The target was a DksA C4-type domain-containing protein from Streptomyces.

Target sequence: MSDMPSHLDLLRFLERVQLQQLDQTRRWIAAEEARQAEIAARQPPPPPPDWVITAGRGPALPGTAGARTVHVGGCGMAHGTSRPVTRDQALRAITVEDVPPCQYCRPDSELGVLD

Starting antibody Fv, with VH and VL each numbered sequentially: VH: EVQLVESGGGLVQPGGSLRLSCAASGFISSPRRINWVRQAPGKGLEWVGEITKKGDTVTTHYAESVKGRFTISRDDSKNSLYLQMNSLKTEDTAVYYCARIIRIRLLSGSPLYILGPWGQGTTVTVSS VL: DIVMTQTPLSLSVTPGQPASISCKSSQSLVDSDGNTGLNWVLQKPGQSPQRLIYEDSNRYSGVPDRFSGSGSGTDFTLKISRVEAEDVGVYYCMQLFGLPTFGQGTKLEIK

Modelled complex:
Amino acid sequence: MSDMPSHLDLLRFLERVQLQQLDQTRRWIAAEEARQAEIAARQPPPPPPDWVITAGRGPALPGTAGARTVHVGGCGMAHGTSRPVTRDQALRAITVEDVPPCQYCRPDSELGVLD
Amino acid sequence: EVQLVESGGGLVQPGGSLRLSCAASGFISSPRRINWVRQAPGKGLEWVGEITKKGDTVTTHYAESVKGRFTISRDDSKNSLYLQMNSLKTEDTAVYYCARIIRIRLLSGSPLYILGPWGQGTTVTVSS
Amino acid sequence: DIVMTQTPLSLSVTPGQPASISCKSSQSLVDSDGNTGLNWVLQKPGQSPQRLIYEDSNRYSGVPDRFSGSGSGTDFTLKISRVEAEDVGVYYCMQLFGLPTFGQGTKLEIK
């Protein structure tokens, strides 16, 4: 009997090695994915935005959104649908768009509205 | 939304008196700075006067044409401002508006003034 | 008092054409921080005045982008890039740098 394996035997051996290497790589990927998920789970929640505008409830005029209110981000009175906004957008809403500021968190005072 | 509504206009004889009201809604409290502006028939806009409140201090300013005859006051319990007009003249015939002027302290420290809402106006006719 | 002078006092424009209104103040309306106390309002026929422009060049909510303001110091301009029928009325500049004063008004008409 020959001491040399057939060409087919060598190809079958190579296939087994490549499958083992692929399986090992897949296990390393799964371990890294689990590690990254654990790191993400320990991250603190992102801070609330600095400012939000909420849509109130009640009837709206045709062609308008519902009544809006400006809040400091994290205000407990900011119920319903809210949209994060920049400082300039919050200020413009109060001063130019006539949106009322929340009477509890007083974003108007925080924004520098004096009178 | 924030709104201003004027009322109290009417027909009055020369030398008579009339009190206009400016009702504010949608504010946390009565606006601290309100201006009265008028428009005589067929004429342009004319500033009449202002009332401001800083803390407990109330300050008023008037155009020379109305000084001594008109008085601006406020009633914070009713969220309203008033224009008392005495010794009325035919030249005082106009539509009277109240308007908010909003003062903002910028980060630079300078004040910025923005014209806020206007009312719809109330008509005063001074005629014999 | 700060005197505000508008030119022209009357303007007749073909629909779709541009319009330009000048406003000059008797003193600078620009403070040391660059804030500009110049505003524009429009009074449509039979209506109360409505706000158009604050701080020289900024549009109020709902004002079409065909309206633009520019200028500096004592010389200011309101432009309408393409006049429409709804733009008819009297345009006033006003200043908030000192005690409020108004220009004489510019009547815009469609010819």
């Amino acid at each position: 009997m020959s001491d040399m394996p057939s060409h087919l035997d060598l190809l079958r051996f190579l296939e087994r090695v490549q499958l083992q290497q692929l399986d090992q790589t897949r296990r390393w990927i799964a371990a890294e994915e689990a590690r990254q998920a654990e790191i993400a789970a320990r991250q603190p929640p992102p801070p609330p935005p600095d400012w939000v505008i909420t849509a109130g409830r009640g009837p709206a005029l045709p062609g308008t959104a519902g009544a809006r209110t400006v809040h400091v981000g994290g205000c407990g009175m900011a119920h319903g649908t809210s949209r994060p906004v920049t400082r300039d957008q919050a200020l413009r809403a109060i001063t130019v768009e006539d949106v009322p500021p929340c009477q509890y968190c007083r974003p108007d005072s925080e924004l520098g509205v004096l009178d | 939304e924030v709104q201003l509504v004027e009322s109290g206009g009417g027909l009055v004889q020369p030398g008579g008196s009339l009190r206009l009201s400016c009702a504010a809604s949608g504010f946390i409290s009565s606006p601290r700075r309100i201006n009265w502006v008028r428009q005589a028939p067929g004429k342009g806009l004319e500033w009449v006067g202002e009332i401001t409140k800083k803390g407990d201090t109330v300050t008023t300013h008037y155009a020379e044409s109305v000084k001594g005859r008109f008085t601006i006051s406020r009633d914070d319990s009713k969220n309203s401002l008033y224009l008392q007009m005495n010794s009325l003249k035919t030249e005082d015939t106009a539509v009277y508006y109240c308007a908010r002027i909003i003062r903002i302290r910028l980060l630079s420290g300078s004040p910025l003034y923005i014209l806020g809402p206007w009312g719809q106006g109330t008509t005063v006719t001074v005629s014999s | 008092d700060i005197v505000m002078t508008q030119t022209p006092l009357s303007l007749s424009v073909t629909p779709g054409q541009p319009a330009s209104i000048s406003c000059k103040s008797s003193q600078s309306l620009v403070d040391s921080d660059g804030n500009t106390g110049l505003n524009w309002v429009l009074q449509k026929p039979g209506q109360s005045p409505q706000r158009l422009i604050y701080e020289d060049s900024n549009r109020y909510s709902g004002v079409p982008d065909r309206f633009s303001g520019s200028g500096s110091g004592t010389d200011f301009t309101l432009k309408i890039s393409r006049v429409e029928a709804e733009d008819v009325g009297v345009y006033y500049c006003m200043q908030l740098f000192g005690l409020p004063t108004f220009g004489q008004g510019t009547k815009l008409e469609i010819k």

All structures and outcomes here were computed from models of the binding interface, and none was measured.

The first design combined VH p.Ile28Ser with VH p.Ile114Gly, and predicted binding was weaker than for the starting Fv. Ile28 in CDR-H1 had rested against target Pro101, Gln103 and Arg106, while Ile114 in CDR-H3 had only grazed target Thr95 and Val96. The changed Fv could not be placed reliably on the target, so its contacts were unknown. The starting Fv remained the working design.

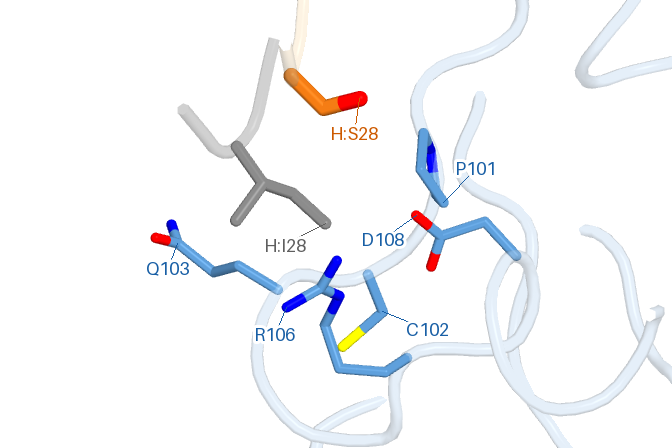
VH p.Ile28Ser with target Pro101, Gln103, Arg106 and Asp108, showing the old side chain in gray, the new one in orange and the target residues in blue. Throughout, dashed lines are the polar contacts of just the one model drawn; some don't hold up in repeat predictions, and the text doesn't count them.

On its own, VH p.Ile28Ser was predicted to be tolerated. The small serine gave up the isoleucine's packing but formed a hydrogen bond to target Gln103, which may have compensated. This suggested that the previous loss involved VH Gly114, alone or in combination, perhaps because glycine made CDR-H3 too flexible. The serine was not kept.

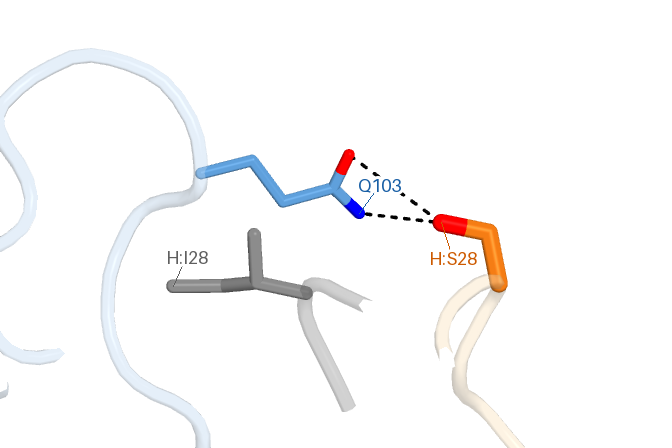
VH p.Ile28Ser beside target Gln103, with the old binder laid onto the new pose.

VH p.Pro111Ile, in CDR-H3, gave a large predicted gain. The proline had made no consistent contact with the target, the isoleucine only brushed target Leu114, and VH Ile28 lost its packing against target Gln103. Those contacts hardly explained so large an effect. One possibility was that removing proline's backbone constraint let the loop settle better while placing a hydrophobic side chain near the leucine. This became the working design.

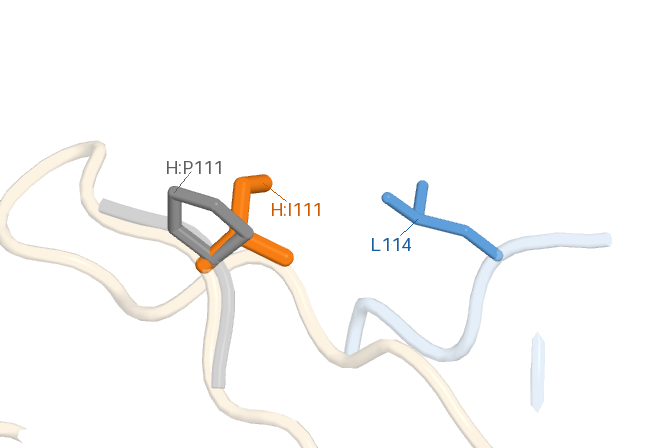
VH p.Pro111Ile beside target Leu114.

Pairing VH p.Pro117His with VL p.Arg59Asp lowered predicted affinity. In CDR-H3, His117 retained the proline's packing against target Asp98 and added a hydrogen bond to it. In CDR-L2, Asp59 kept the backbone hydrogen bond to target Arg92 despite the charge reversal. However, VH Glu1 lost its salt bridge to target Arg68 and its packing against Asp98, and VH Val2 lost its backbone hydrogen bond with that aspartate. The larger histidine may have displaced the VH N-terminus, though neither change was tested alone. Both were dropped.

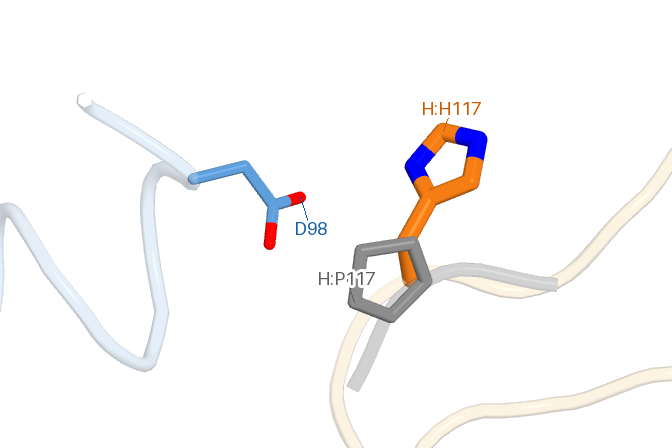
VH p.Pro117His beside target Asp98.

VL p.Asp56Gly was predicted to be harmless. Neither residue at this CDR-L2 position made a lasting contact with the target, so removing the carboxylate apparently cost the interface little. The working design kept its aspartate.

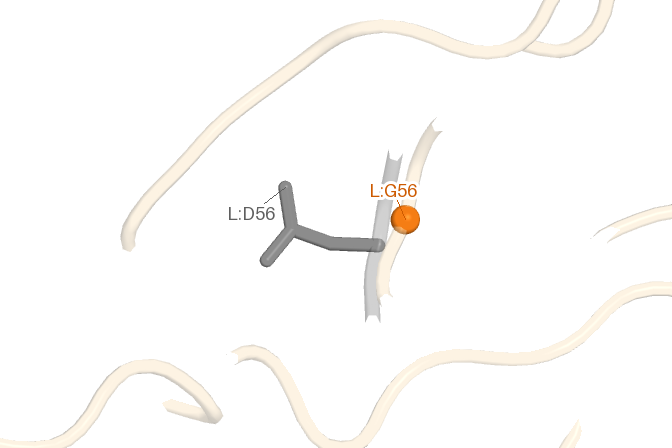
VL p.Asp56Gly, with no target residue near enough to be drawn.

With VH p.Ile104Leu and VL p.Tyr60Phe together, predicted binding was about the same. In CDR-H3, Ile104 had lain against target Leu91 and Thr95, and the differently branched leucine kept Leu91 while trading Thr95 for Gly112 and Val113. In CDR-L2, Phe60 covered target Val96 as the tyrosine had, suggesting that the ring mattered more than its hydroxyl. Neither change was carried forward.

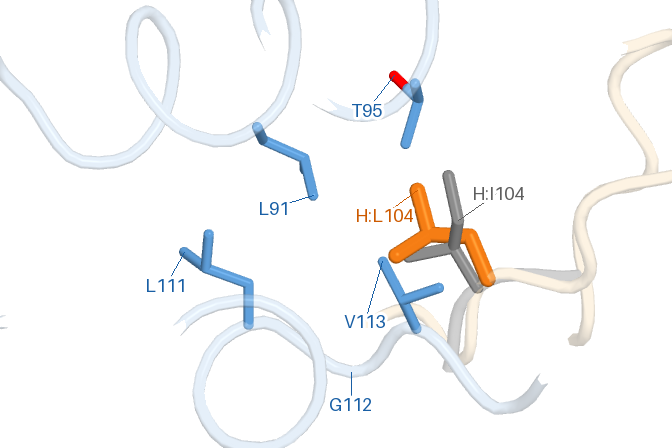
VH p.Ile104Leu among target Leu91, Thr95, Gly112 and Val113.

VH p.Ser29Tyr left predicted affinity essentially unchanged. This CDR-H1 serine had scarcely reached target Gln103, whereas the tyrosine packed against Gln103 and Arg106 and hydrogen-bonded to Asp108. The contacts did not explain why this richer arrangement brought no benefit, and the serine stayed.

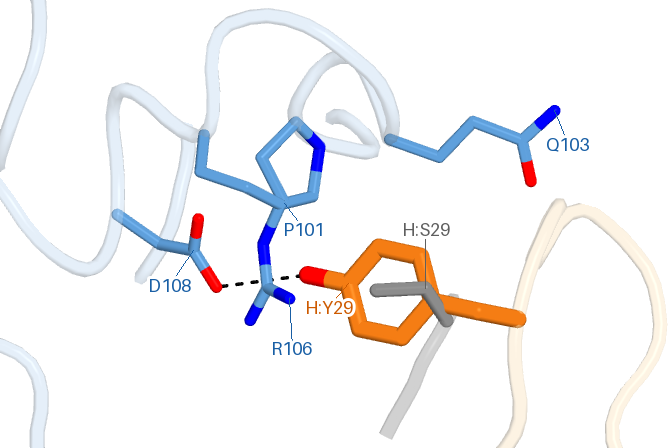
VH p.Ser29Tyr with target Pro101, Gln103, Arg106 and Asp108.

Also in CDR-H1, VH p.Arg32Lys was predicted to be tolerated. The arginine had packed against target Asp115 while sitting close to the like charge of target Arg106. Lysine kept the Asp115 contact without that close approach, but it was still a long, positive side chain, which may explain the similar result. It was not adopted.

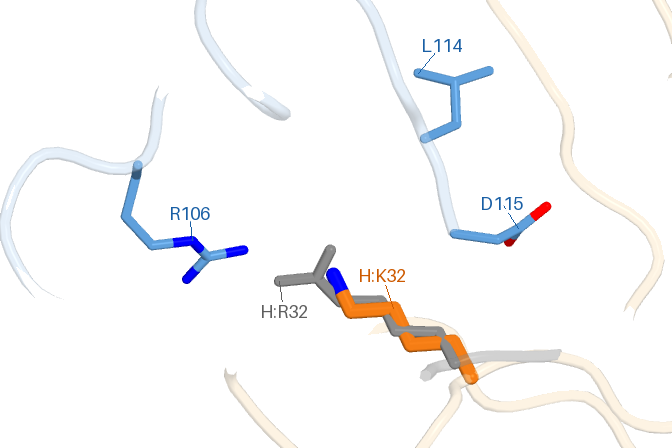
VH p.Arg32Lys with target Arg106, Leu114 and Asp115.

The combination of VH p.Arg32His and VH p.Arg33Tyr was predicted to be damaging. His32 packed against target Asp115 and made a backbone hydrogen bond to it, but Tyr33 only skimmed the aspartate that Arg33 had packed against. A new salt bridge from VH Arg100 to Asp115 and renewed packing by VH Ile28 did not rescue the design. Removing neighbouring positive charges beside the target's acidic end was a plausible cause, although the two changes could not be separated. The working design stayed as it was.

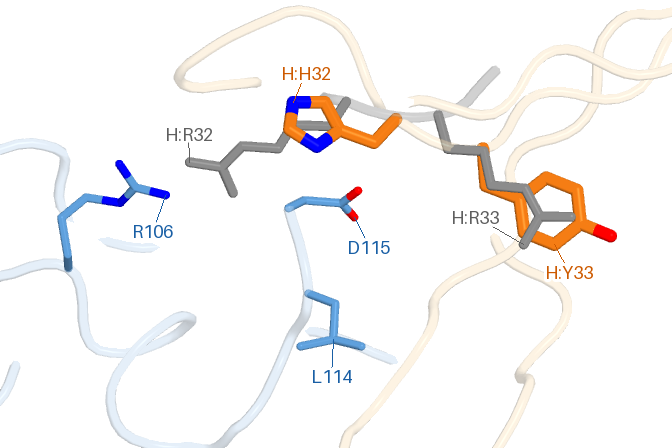
VH p.Arg32His and p.Arg33Tyr with target Arg106, Leu114 and Asp115.

Two CDR-H3 changes, VH p.Arg103Ile and VH p.Pro117Lys, together produced a predicted loss. Ile103 preserved the backbone hydrogen bond and packing with target Leu114, but lost the arginine's salt bridge and packing with Asp115. Lys117 gained a salt bridge to target Asp98, yet VH Glu1 and Val2 lost the same contacts as in the His117 design. That repetition suggested that Pro117 helped keep the VH N-terminus seated, though the missing charge at position 103 could also have contributed. Neither change was kept.

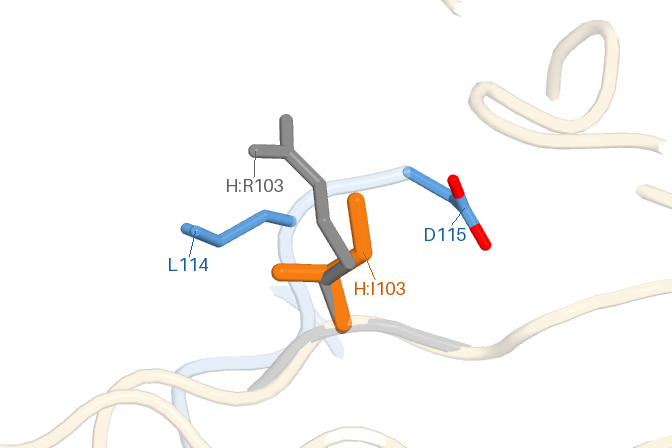
VH p.Arg103Ile beside target Leu114 and Asp115.

Predicted binding held steady with VH p.Leu107Asp. The CDR-H3 leucine had leaned on target Arg87, and the aspartate made no stable target contact despite its complementary charge. The leucine's packing therefore seemed to contribute little, but with nothing gained it remained in the working design.

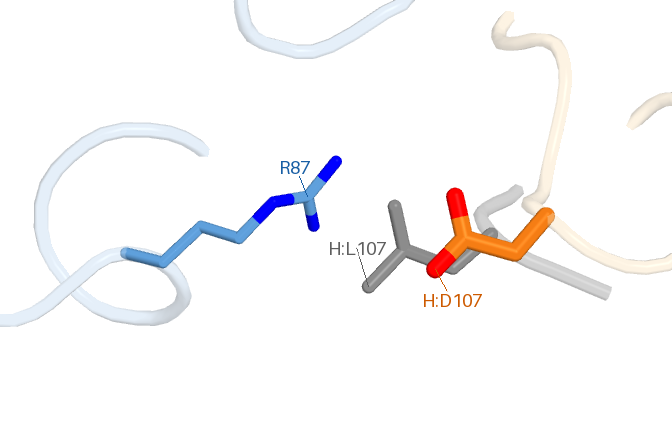
VH p.Leu107Asp with target Arg87.

For the design carrying VH p.Arg32Trp and VH p.Leu112Ile, predicted affinity was higher. Trp32 had no persistent target contact, so both the arginine's packing against target Asp115 and its proximity to target Arg106 disappeared. Position 112 in CDR-H3 had no regular contact before or after. The new interactions arose elsewhere in CDR-H1: Phe27 packed against target Pro101, Ser29 hydrogen-bonded to target Asp108, and Ser30 packed against target Asp115. The loop may have shifted into a better fit. Relief of charge repulsion alone seemed a weak explanation, since the Lys32 and His32 designs had also avoided that close approach without improving. Neither change could be credited individually, and both entered the working design.

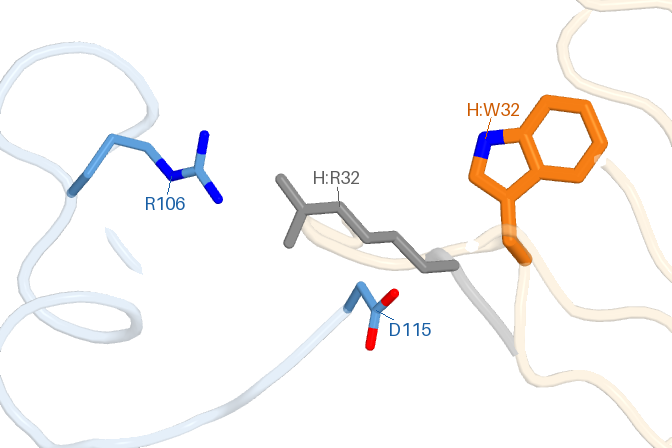
VH p.Arg32Trp with target Arg106 and Asp115.

VH p.Arg100Lys with VL p.Ser61Met was predicted to be harmless. In CDR-H3, the lysine lost only a glancing contact with target Val113. In CDR-L2, the methionine sat against target Glu97 just as the serine had. Little had changed at the interface, and the pair was set aside.

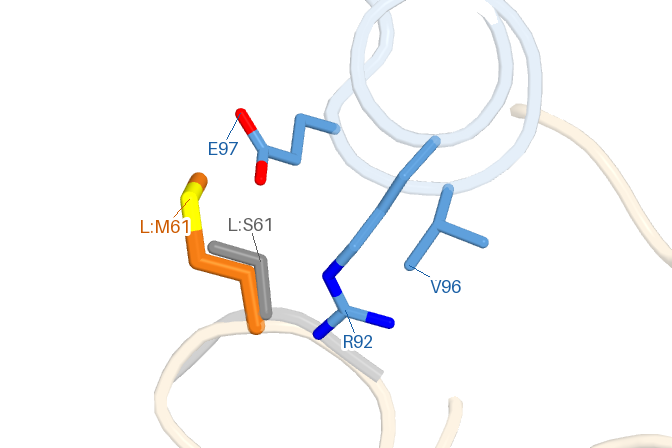
VL p.Ser61Met with target Arg92, Val96 and Glu97.

VH p.Ile114Arg was predicted to be advantageous. Where the isoleucine had just grazed target Thr95, the arginine packed against it and formed a hydrogen bond. VH Ile102 also gained packing against target Val113, while VH Ser30 lost its contact with target Asp115 and VL Arg59 lost its backbone hydrogen bond to target Arg92. A long side chain with a polar tip probably suited the threonine, which offers both a nonpolar surface and hydrogen-bonding groups. That reading also fitted the earlier loss in the design with glycine here. The arginine joined the working design.

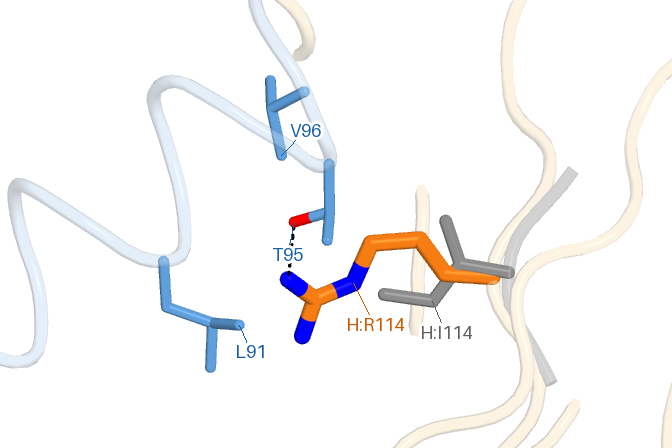
VH p.Ile114Arg with target Leu91, Thr95 and Val96.

Combining VH p.Leu107Pro with VL p.Gly37Phe brought neither a predicted gain nor a loss. Proline rested against target Arg87 as leucine had, again suggesting a permissive position. In CDR-L1, neither glycine nor phenylalanine engaged the target consistently. These changes were not retained.

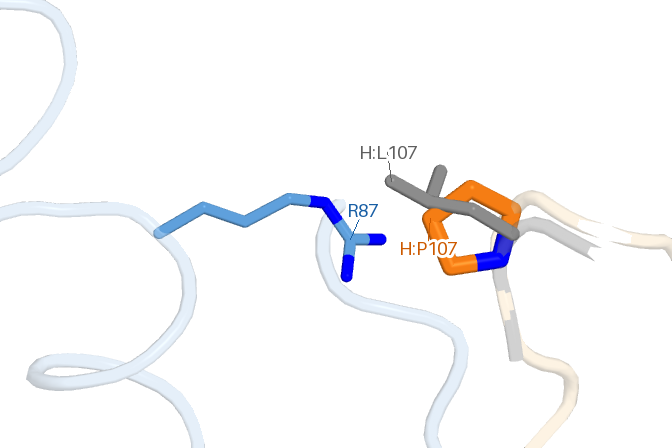
VH p.Leu107Pro beside target Arg87.

The best design overall carried VH p.Arg32Trp, p.Pro111Ile, p.Leu112Ile and p.Ile114Arg, with VL unchanged. Its predicted binding was much stronger than that of the starting Fv, and its interface was modelled with confidence.

Final sequence: VH: EVQLVESGGGLVQPGGSLRLSCAASGFISSPWRINWVRQAPGKGLEWVGEITKKGDTVTTHYAESVKGRFTISRDDSKNSLYLQMNSLKTEDTAVYYCARIIRIRLLSGSIIYRLGPWGQGTTVTVSS VL: DIVMTQTPLSLSVTPGQPASISCKSSQSLVDSDGNTGLNWVLQKPGQSPQRLIYEDSNRYSGVPDRFSGSGSGTDFTLKISRVEAEDVGVYYCMQLFGLPTFGQGTKLEIK

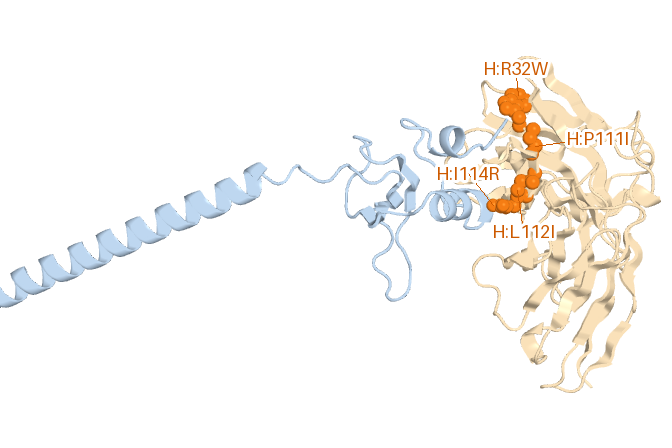
The whole final complex, with the target in pale blue, the binder in pale orange and the side chains that differ from the start as orange spheres.

The predictions favored a binder whose CDR-H3 engaged both the target's C-terminal loop and its helical surface around Leu91 and Thr95. VH Arg103 and Arg105 paired their backbones with target Leu114 and Gly112, respectively, while VH Ile102 and Ile104 supplied aliphatic packing across target Leu91, Thr95 and Val113. Leucine also served at VH 104. The clearest individual preferences were for hydrophobic isoleucine over proline at VH 111, which ended up packed against target Leu114, and for a long hydrogen-bond donor, arginine, at VH 114 beside target Thr95. VH Trp32 and Ile112 were favored as a pair, apparently through indirect effects.

Around that core, the favored arrangement placed VH Phe27 against target Pro101 and Gln103, VH Ser29 in a hydrogen bond with target Asp108, and VH Arg33 against target Asp115. The aromatic rings of VL Tyr54 and Tyr60 covered target Val96. Target Asp98 was held by VH Val2, VH Pro117 and a salt bridge from VL Arg51, while VH Glu1 paired with target Arg68.

The predictions argued against glycine at VH 114, histidine or lysine at VH 117, and replacing VH Arg33 or Arg103 with uncharged residues, although each warning came from a design with two changes. They were largely indifferent to the substitutions tried at VH 29 and 107 and at VL 56. An added hydrogen bond or salt bridge did not by itself raise predicted affinity, so the models favored judging each new contact together with whatever shifted around it.